# Variants of an antibody Fv against GpW protein

The target is GpW protein: MAYTAADLARIQSAIAKGELEVQYADRKVRYRSIAELREAQTEIVRALDRANPRSRVFRLRHGGKGVR

The starting Fv, numbered sequentially along each chain, is: VH: QLQLQESGPGLVKPSETLTLTCTVSGGSISSGLNNWVWIRQPPGKGLEWIGHIYLPEYTNYNPSLKSRVTVSVDTSKNQFSLKLNSVAATDTALYYCARAKIGPRGITDVIWGQGTLVTVSS VL: QSALTQPASVSGSPGQSITISCTGTSSYFGDDYSISWYQQHPGKAPELMIYKVSERPSGVSDRFSGSKSGNTASLTISGLQAEDEADYYCSSSALIGPWVFGGGTKLTVL

Predicted complex (target, then binder):
């Protein structure tokens, strides 16, 4: 599922207000608990991070030299 | 490695608008999941969060400053800015910009600029 | 007035352990909030010492530890050294929501 920057803002607002229903861009989702909301927030952050090109960059350790 | 540098006037007259700019180097302001943050510290006092922006347009402000503050981004210049209207002597402070990295379970890193002193005086 | 309450000052001798407390309302200490601690030496920008209650950034000594119980977060510094003398601030923030800071604690090493 693709998430947007707005989706993170919407779920954060719901958590702050103690609301179990989040209106995403194209659907409304009703959660069972605040814990479920937090799990969904974690998934949204992970999905947004995976979509970011720089978040997939891996660095290889270079033996014997200081690399910053 | 990201570096942040504040710039702007050191002296502002009461009732005028303070504008500060934070220049980001060593990375793109539009890359990754970050809050771009303004924080201030009056002389001899503690830290006060002013506000921040989560790109592209999601801002949050300290309720005590909300009516006077705007945070904005210019991605083409790799900068974000603070505008504080109607300044008074109580707005005299060291102003910091910062980058707070958003992770799955919380803020995971914060990088601060060096700070710039702004004095509000006639 | 600060949203998070810290003692104004604490002191300790080299080698001792000290703890700095940070207390707020439940609205700042829920599981969706990130509790952080910053060290600030005179004339310098603050530096992140602890994030997410108890995590240390790379390069921060394991003498620094963080914890939370109820509406109180704690920073503990073991093996106190002269270089630990500084101001310490706690903060709480949601991911993209508002931040609050404690009023700061001056640590003196005797």
């Amino acid at each position: 599922m693709a998430y947007t920057a707005a989706d993170l803002a919407r779920i954060q607002s719901a958590i702050a207000k103690g609301e179990l229903e989040v209106q995403y861009a194209d659907r409304k989702v009703r959660y069972r608990s605040i814990a479920e909301l937090r799990e969904a927030q974690t998934e949204i952050v992970r999905a947004l991070d995976r979509a970011n090109p720089r978040s997939r960059v891996f660095r290889l350790r270079h033996g014997g030299k200081g690399v910053r | 490695q990201l570096q942040l540098q504040e710039s702007g006037p050191g002296l502002v007259k009461p009732s005028e608008t303070l504008t500060l700019t934070c220049t980001v180097s060593g990375g793109s302001i539009s890359s990754g999941l970050n809050n771009w943050v303004w924080i201030r510290q009056p002389p001899g006092k503690g830290l006060e969060w002013i506000g921040h922006i989560y790109l592209p347009e999601y801002t949050n402000y300290n309720p005590s400053l909300k009516s006077r503050v705007t945070v904005s981004v210019d991605t083409s210049k790799n900068q974000f800015s603070l505008k504080l209207n109607s300044v008074a002597a109580t707005d005299t402070a060291l102003y910091y910009c910062a980058r707070a990295k958003i992770g799955p379970r919380g803020i995971t890193d914060v990088i601060w600029g060096q700070g710039t002193l702004v004095t509000v005086s006639s | 007035q600060s949203a998070l309450t810290q003692p104004a000052s604490v002191s300790g001798s080299p080698g001792q352990s000290i703890t700095i407390s940070c207390t707020g309302t439940s609205s700042y200490f829920g599981d969706d909030y990130s509790i952080s601690w910053y060290q600030q030496h005179p004339g310098k920008a603050p530096e992140l010492m602890i994030y997410k209650v108890s995590e240390r950034p790379s390069g921060v000594s394991d003498r620094f530890s963080g914890s939370k119980s109820g509406n109180t977060a704690s920073l503990t510094i073991s093996g106190l050294q002269a270089e630990d003398e500084a101001d310490y601030y706690c903060s709480s923030s949601a991911l993209i929501g508002p931040w609050v800071f404690g009023g700061g604690t001056k640590l003196t090493v005797l």

All structures and the effects of all changes are computed predictions, not measurements.

## Trial 1

Light-chain D32W replaces an aspartate that touches target I15 and forms a salt bridge with R38. The variant is predicted to engage the target about as tightly as the starting design, which remains the current lead. Tryptophan lies against target I15, I34, L37 and R38, so broader nonpolar contact may offset the lost salt bridge.

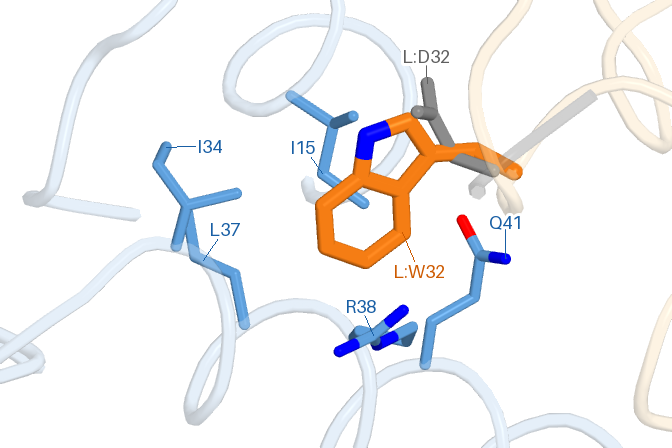
Light-chain D32W, old side chain gray and new orange, with target I15, I34, L37, R38 and Q41 in blue. These views use one predicted model apiece and draw its polar contacts as dashes; the text follows the consensus of the predictions, so the two can differ.

## Trial 2

Light-chain D32W returns alongside heavy-chain Y54F, which removes the hydroxyl from a ring touching target A5 and L8. The pair enhances predicted affinity and is carried forward. Phenylalanine keeps both contacts, tryptophan meets target I15, I34 and R38, and a shifted pose lets heavy-chain R105 form a salt bridge with target E39. Since D32W alone is neutral, Y54F appears to help in this setting, perhaps through that shift.

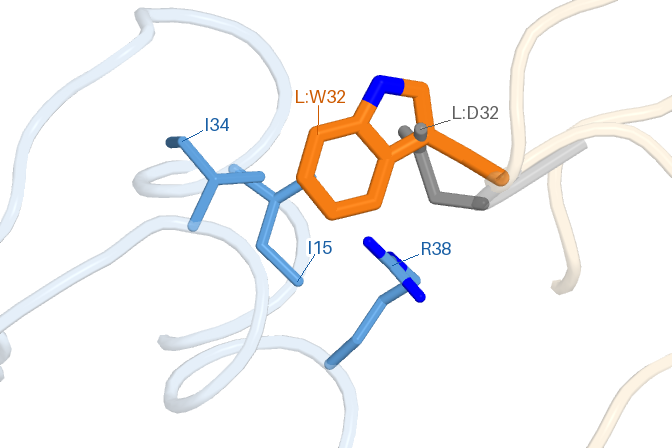
Light-chain D32W with target I15, I34 and R38.

## Trial 3

Heavy-chain G32L adds a side chain where glycine offers only a backbone hydrogen bond to target N52. The expected effect on affinity is beneficial, and the variant becomes the current lead. Leucine keeps that bond and rests against target L48 and N52, probably burying more surface at the helix end. Elsewhere, heavy-chain R105 gains a hydrogen bond to target T42.

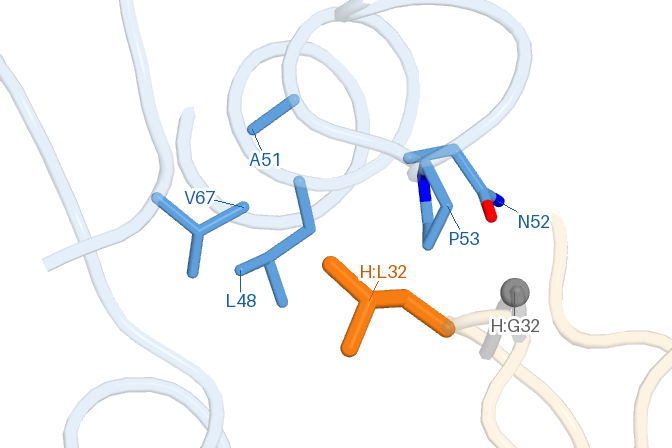
Heavy-chain G32L with target L48, A51, N52 and P53.

## Trial 4

Heavy-chain L33K alters a leucine touching target V45, L48 and D49, while light-chain W32M removes the ring spanning target I15, I34, L37, R38 and Q41. This binder is predicted to hold far less tightly than the current lead. It cannot be placed reliably, so its contacts are unknown. Burying a lysine charge could be costly, but the changes are not separated.

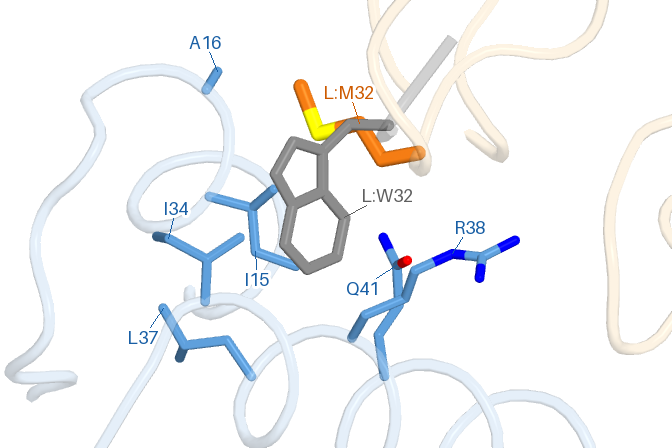
Light-chain W32M with target I15, I34, L37, R38 and Q41.

## Trial 5

Heavy-chain G103R replaces a glycine grazing target V45, and light-chain F29I replaces a residue without lasting target contact. Together they reduce predicted affinity and are dropped. Arginine only brushes target V45 and D49, the pose moves, and heavy-chain L32 loses its contact with target L48 and its bond to N52. Either change might disturb loop shape.

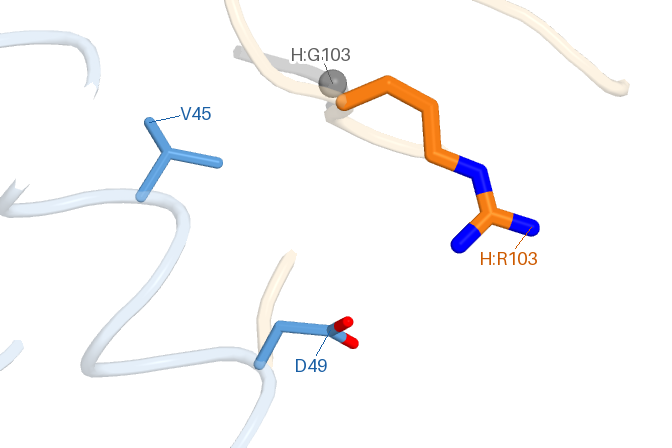
Heavy-chain G103R with target V45 and D49.

## Trial 6

Heavy-chain R105Y removes an arginine that hydrogen-bonds to target T42 but sits near the similarly charged R38. Little effect on affinity is expected, and the current lead stands. Tyrosine leans on target T42 and hydrogen-bonds to R46. Any relief of repulsion may be balanced by losses elsewhere, including the contact of light-chain W32 with target Q41.

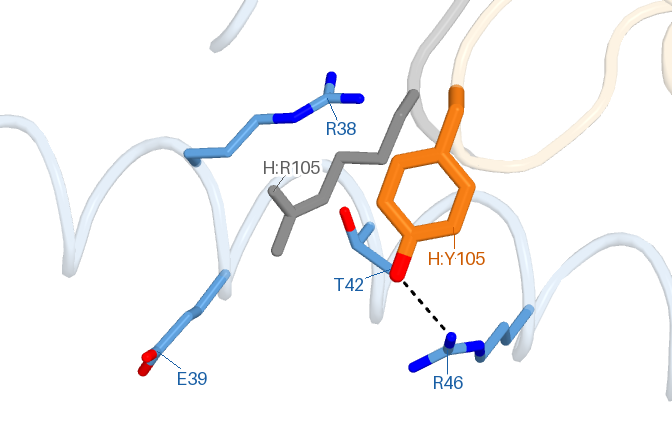
Heavy-chain R105Y with target R38, E39, T42 and R46.

## Trial 7

Heavy-chain L33I moves the branch point of the side chain touching target V45, L48 and D49. The variant is predicted to bind far less tightly than the current lead. Isoleucine retains target L48 and D49 but misses V45. The two side chains are similarly hydrophobic, so shape probably matters here.

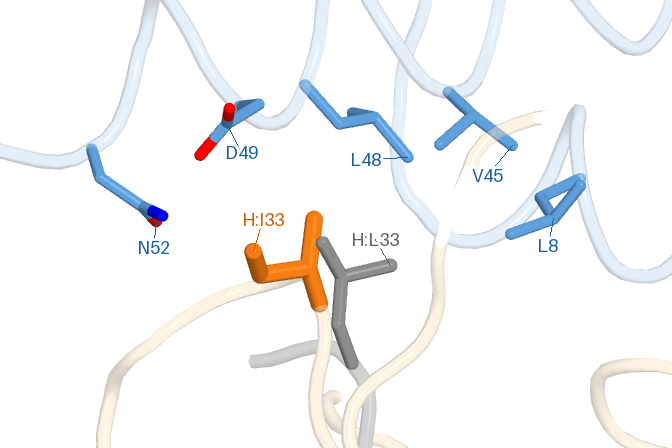
Heavy-chain L33I with target V45, L48 and D49.

## Trial 8

Heavy-chain P104E and R105Q replace a proline touching target T42 and V45 and the arginine bonded to T42. The pair is roughly neutral for predicted affinity and is not kept. Glutamate preserves the proline's contacts and adds a salt bridge to target R46, while glutamine scarcely reaches T42. The gain and loss may cancel.

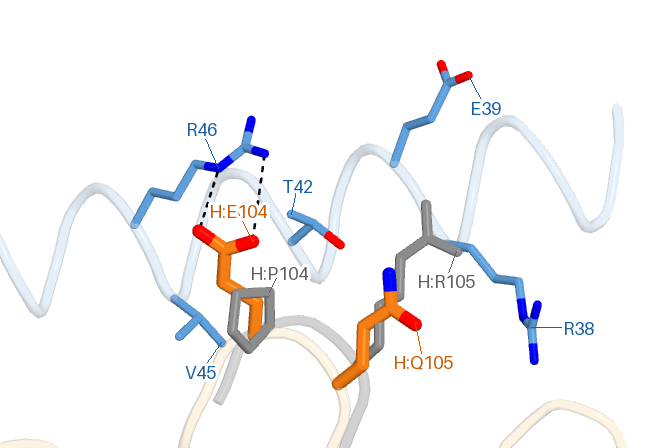
Heavy-chain P104E and R105Q with target R38, E39, T42, V45 and R46.

## Trial 9

Heavy-chain L32A shortens the leucine on target L48 and N52. Light-chain L95D replaces one that touches target Q41 and bonds through its backbone to Q12. The expected effect on affinity is strongly detrimental, so neither stays. No dependable pose emerges to explain this, although both changes remove nonpolar surface.

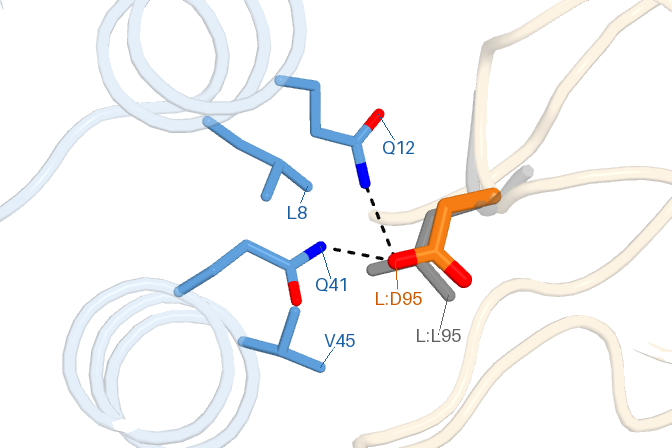
Light-chain L95D with target L8, Q12, Q41 and V45.

## Trial 10

Light-chain D31A and W32R replace an aspartate touching and backbone-bonded to target R38, and the tryptophan covering the patch around I34. The resulting binder is predicted to engage less tightly than the current lead. Alanine touches target R38 without the bond, and arginine reaches only I15 and A16. Lost packing and extra positive charge near target R38 may both contribute.

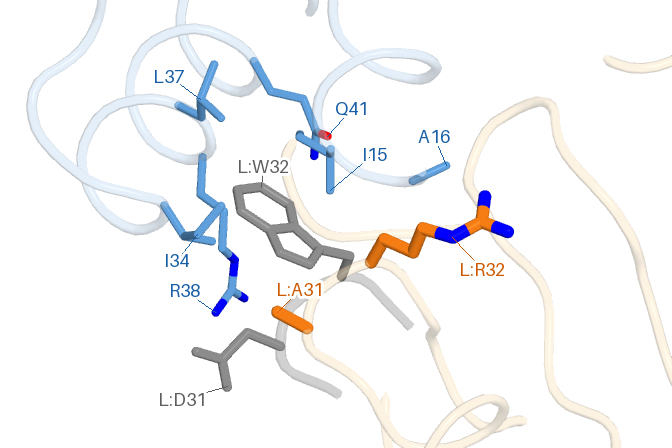
Light-chain D31A and W32R with target I15, A16, I34, L37, R38 and Q41.

## Trial 11

Heavy-chain S31R and P104V replace a serine hydrogen-bonded to target N52 and the proline on T42 and V45. They enhance predicted affinity, and both enter the current lead. Arginine lies along target N52 and bonds to the P53 backbone, while valine touches T42 alone. Longer reach or a less constrained loop could explain the gain, but neither change is tested alone.

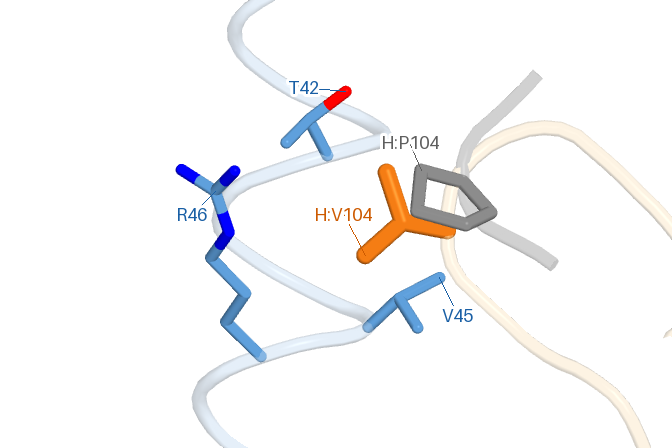
Heavy-chain P104V with target T42, V45 and R46.

## Trial 12

Heavy-chain L32G and R105Y remove the leucine on target L48 and N52 and an arginine now resting against R38. A large detrimental effect on affinity is expected, and both are discarded. Glycine keeps only the backbone bond to target N52, tyrosine skims R38 and T42, and heavy-chain R31 loses its contacts. Trials 3 and 6 suggest the missing leucine is the larger cost.

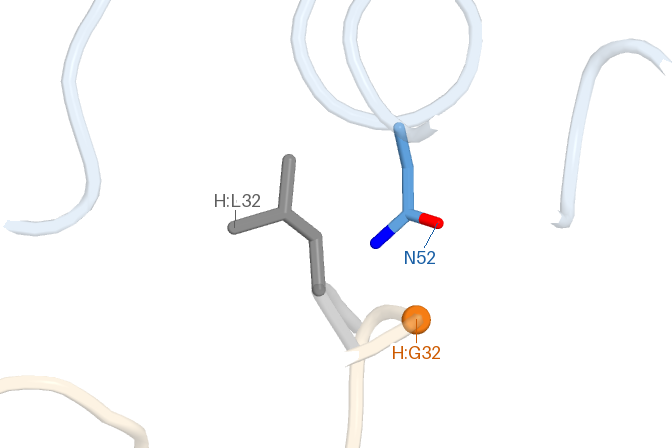
Heavy-chain L32G with target N52, the old binder overlaid on the new pose.

## Trial 13

Heavy-chain R31G and L32G strip the neighbouring side chains that contact target L48, N52 and P53. Modelled binding is much weaker than for the current lead. The backbone bond to target N52 survives, but heavy-chain G31 only grazes target N52 and R54. The pose shifts and heavy-chain L33 loses target V45, suggesting that paired glycines leave this loop poorly anchored.

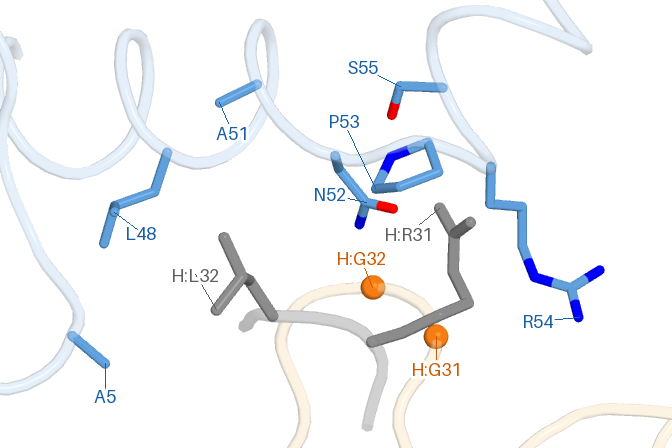
Heavy-chain R31G and L32G with target L48, A51, N52, P53 and R54.

## Trial 14

Heavy-chain R31L replaces the arginine contacting target N52 and P53, while heavy-chain F54W enlarges the ring on target A5 and L8. The pair sharply reduces predicted affinity and is dropped. Leucine touches target N52 and P53 without a hydrogen bond, and tryptophan adds L48 to the ring's contacts. These contacts do not explain so large a loss, though the bigger ring may fit poorly.

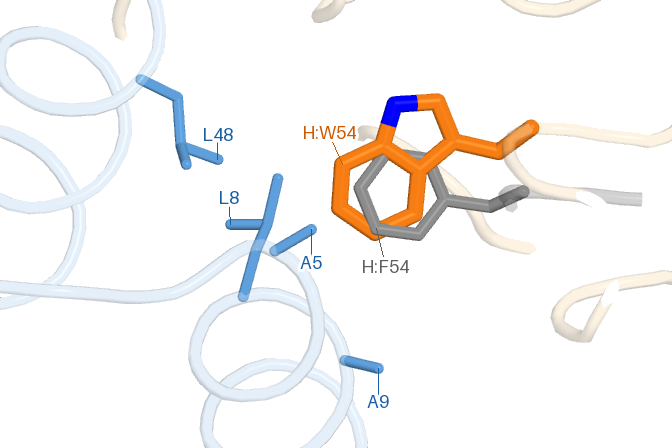
Heavy-chain F54W with target A5, L8, A9 and L48.

## Trial 15

Heavy-chain Y58L replaces a ring lying over target A6 and A9. The computed effect on affinity is detrimental, so tyrosine stays. Leucine hardly reaches target A9 and loses A6. A broad, flat ring probably covers these small alanines better.

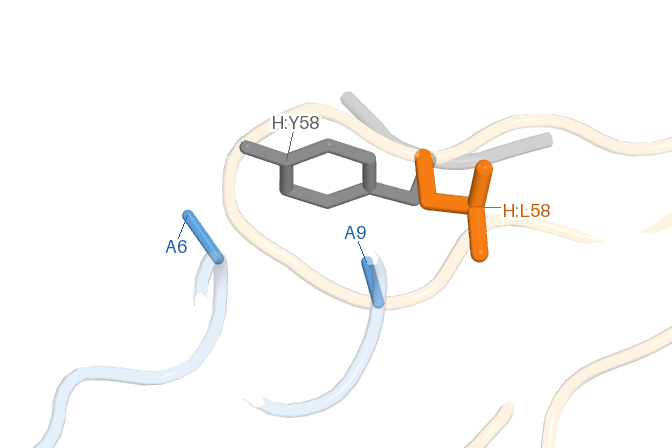
Heavy-chain Y58L with target A6 and A9.

## Trial 16

Heavy-chain R31G, now alone, removes the side chain touching target N52 and bonded to P53. The variant is predicted to bind about as tightly as the current lead, which is retained. Glycine makes no persistent contact, while heavy-chain R105 gains a possibly compensating salt bridge with target E39. This points to heavy-chain L32G as the main cost in trial 13.

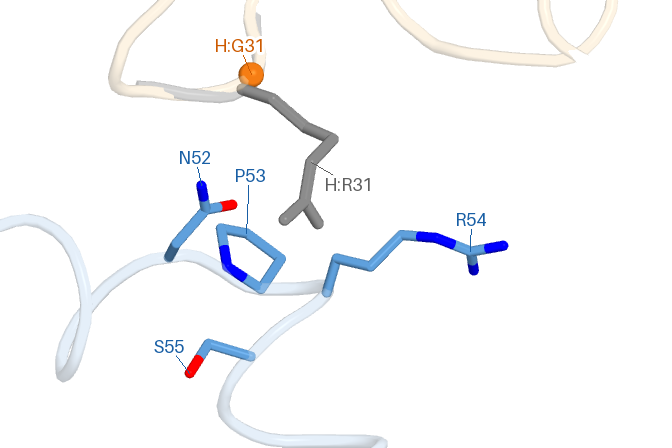
Heavy-chain R31G with target N52, P53, R54 and S55.

## Trial 17

Heavy-chain L33V shortens the leucine against target V45, L48 and D49. The change greatly reduces predicted affinity, so leucine stays. Like isoleucine, valine keeps target L48 and D49 but loses V45, and contacts elsewhere also lapse. Both replacements branch next to the backbone, which seems ill-suited to this site.

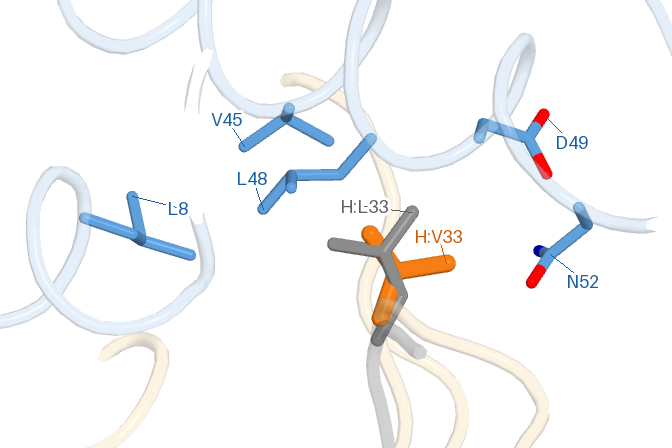
Heavy-chain L33V with target V45, L48 and D49.

## Trial 18

Heavy-chain F54Y restores the hydroxyl to the ring on target A5 and L8. The expected effect on affinity is beneficial, and the change is kept. Tyrosine retains both contacts, adds target A9 and hydrogen-bonds to the A5 backbone. The starting tyrosine lacks that bond, so the contrast with trial 2 may mean the hydroxyl helps only when the surrounding interface positions it suitably.

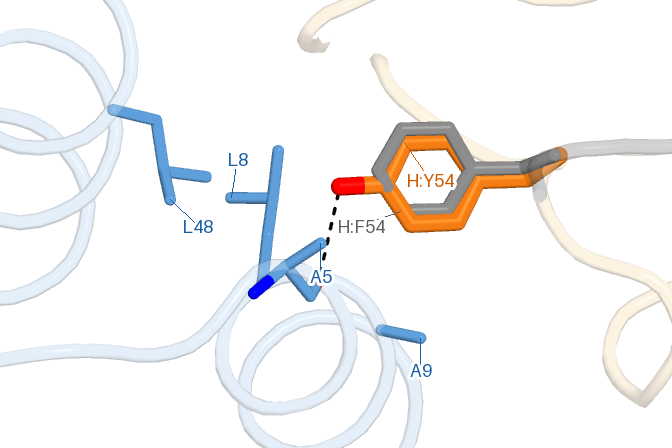
Heavy-chain F54Y with target A5, L8, A9 and L48.

## Final design

The best design comes from trial 18 and is predicted to bind far more tightly than the start. It carries heavy-chain S31R, G32L and P104V with light-chain D32W.

Its sequence is: VH: QLQLQESGPGLVKPSETLTLTCTVSGGSISRLLNNWVWIRQPPGKGLEWIGHIYLPEYTNYNPSLKSRVTVSVDTSKNQFSLKLNSVAATDTALYYCARAKIGVRGITDVIWGQGTLVTVSS VL: QSALTQPASVSGSPGQSITISCTGTSSYFGDWYSISWYQQHPGKAPELMIYKVSERPSGVSDRFSGSKSGNTASLTISGLQAEDEADYYCSSSALIGPWVFGGGTKLTVL

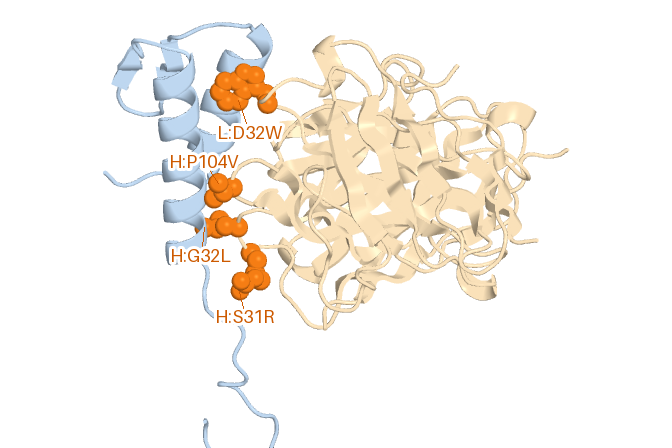
The final complex, target pale blue and binder pale orange, with side chains that differ from the start as orange spheres.

## What this target wants from a binder

The predictions favor closely fitted nonpolar side chains along the target's helices. Leucines at heavy-chain 32 and 33 cover target V45, L48, D49 and N52. Aromatic rings at heavy-chain 54 and 58 cover target A5, A6, L8 and A9, with tyrosine preferred at both in the final setting. Light-chain W32 spans target I15, I34, L37 and R38, though it brings no gain alone. Light-chain L95 and I96 add packing around target Q41 and Q12, but neither is varied by itself.

Heavy-chain 31, 104 and 105 appear more tolerant, and a new salt bridge or hydrogen bond there does not ensure better predicted affinity. The clearest things to avoid are glycine at heavy-chain 32, isoleucine or valine at 33, and leucine at 58. Charges at heavy-chain 33 or light-chain 95, arginine at light-chain 32 and tryptophan at heavy-chain 54 also look unfavorable, though that evidence comes only from paired changes.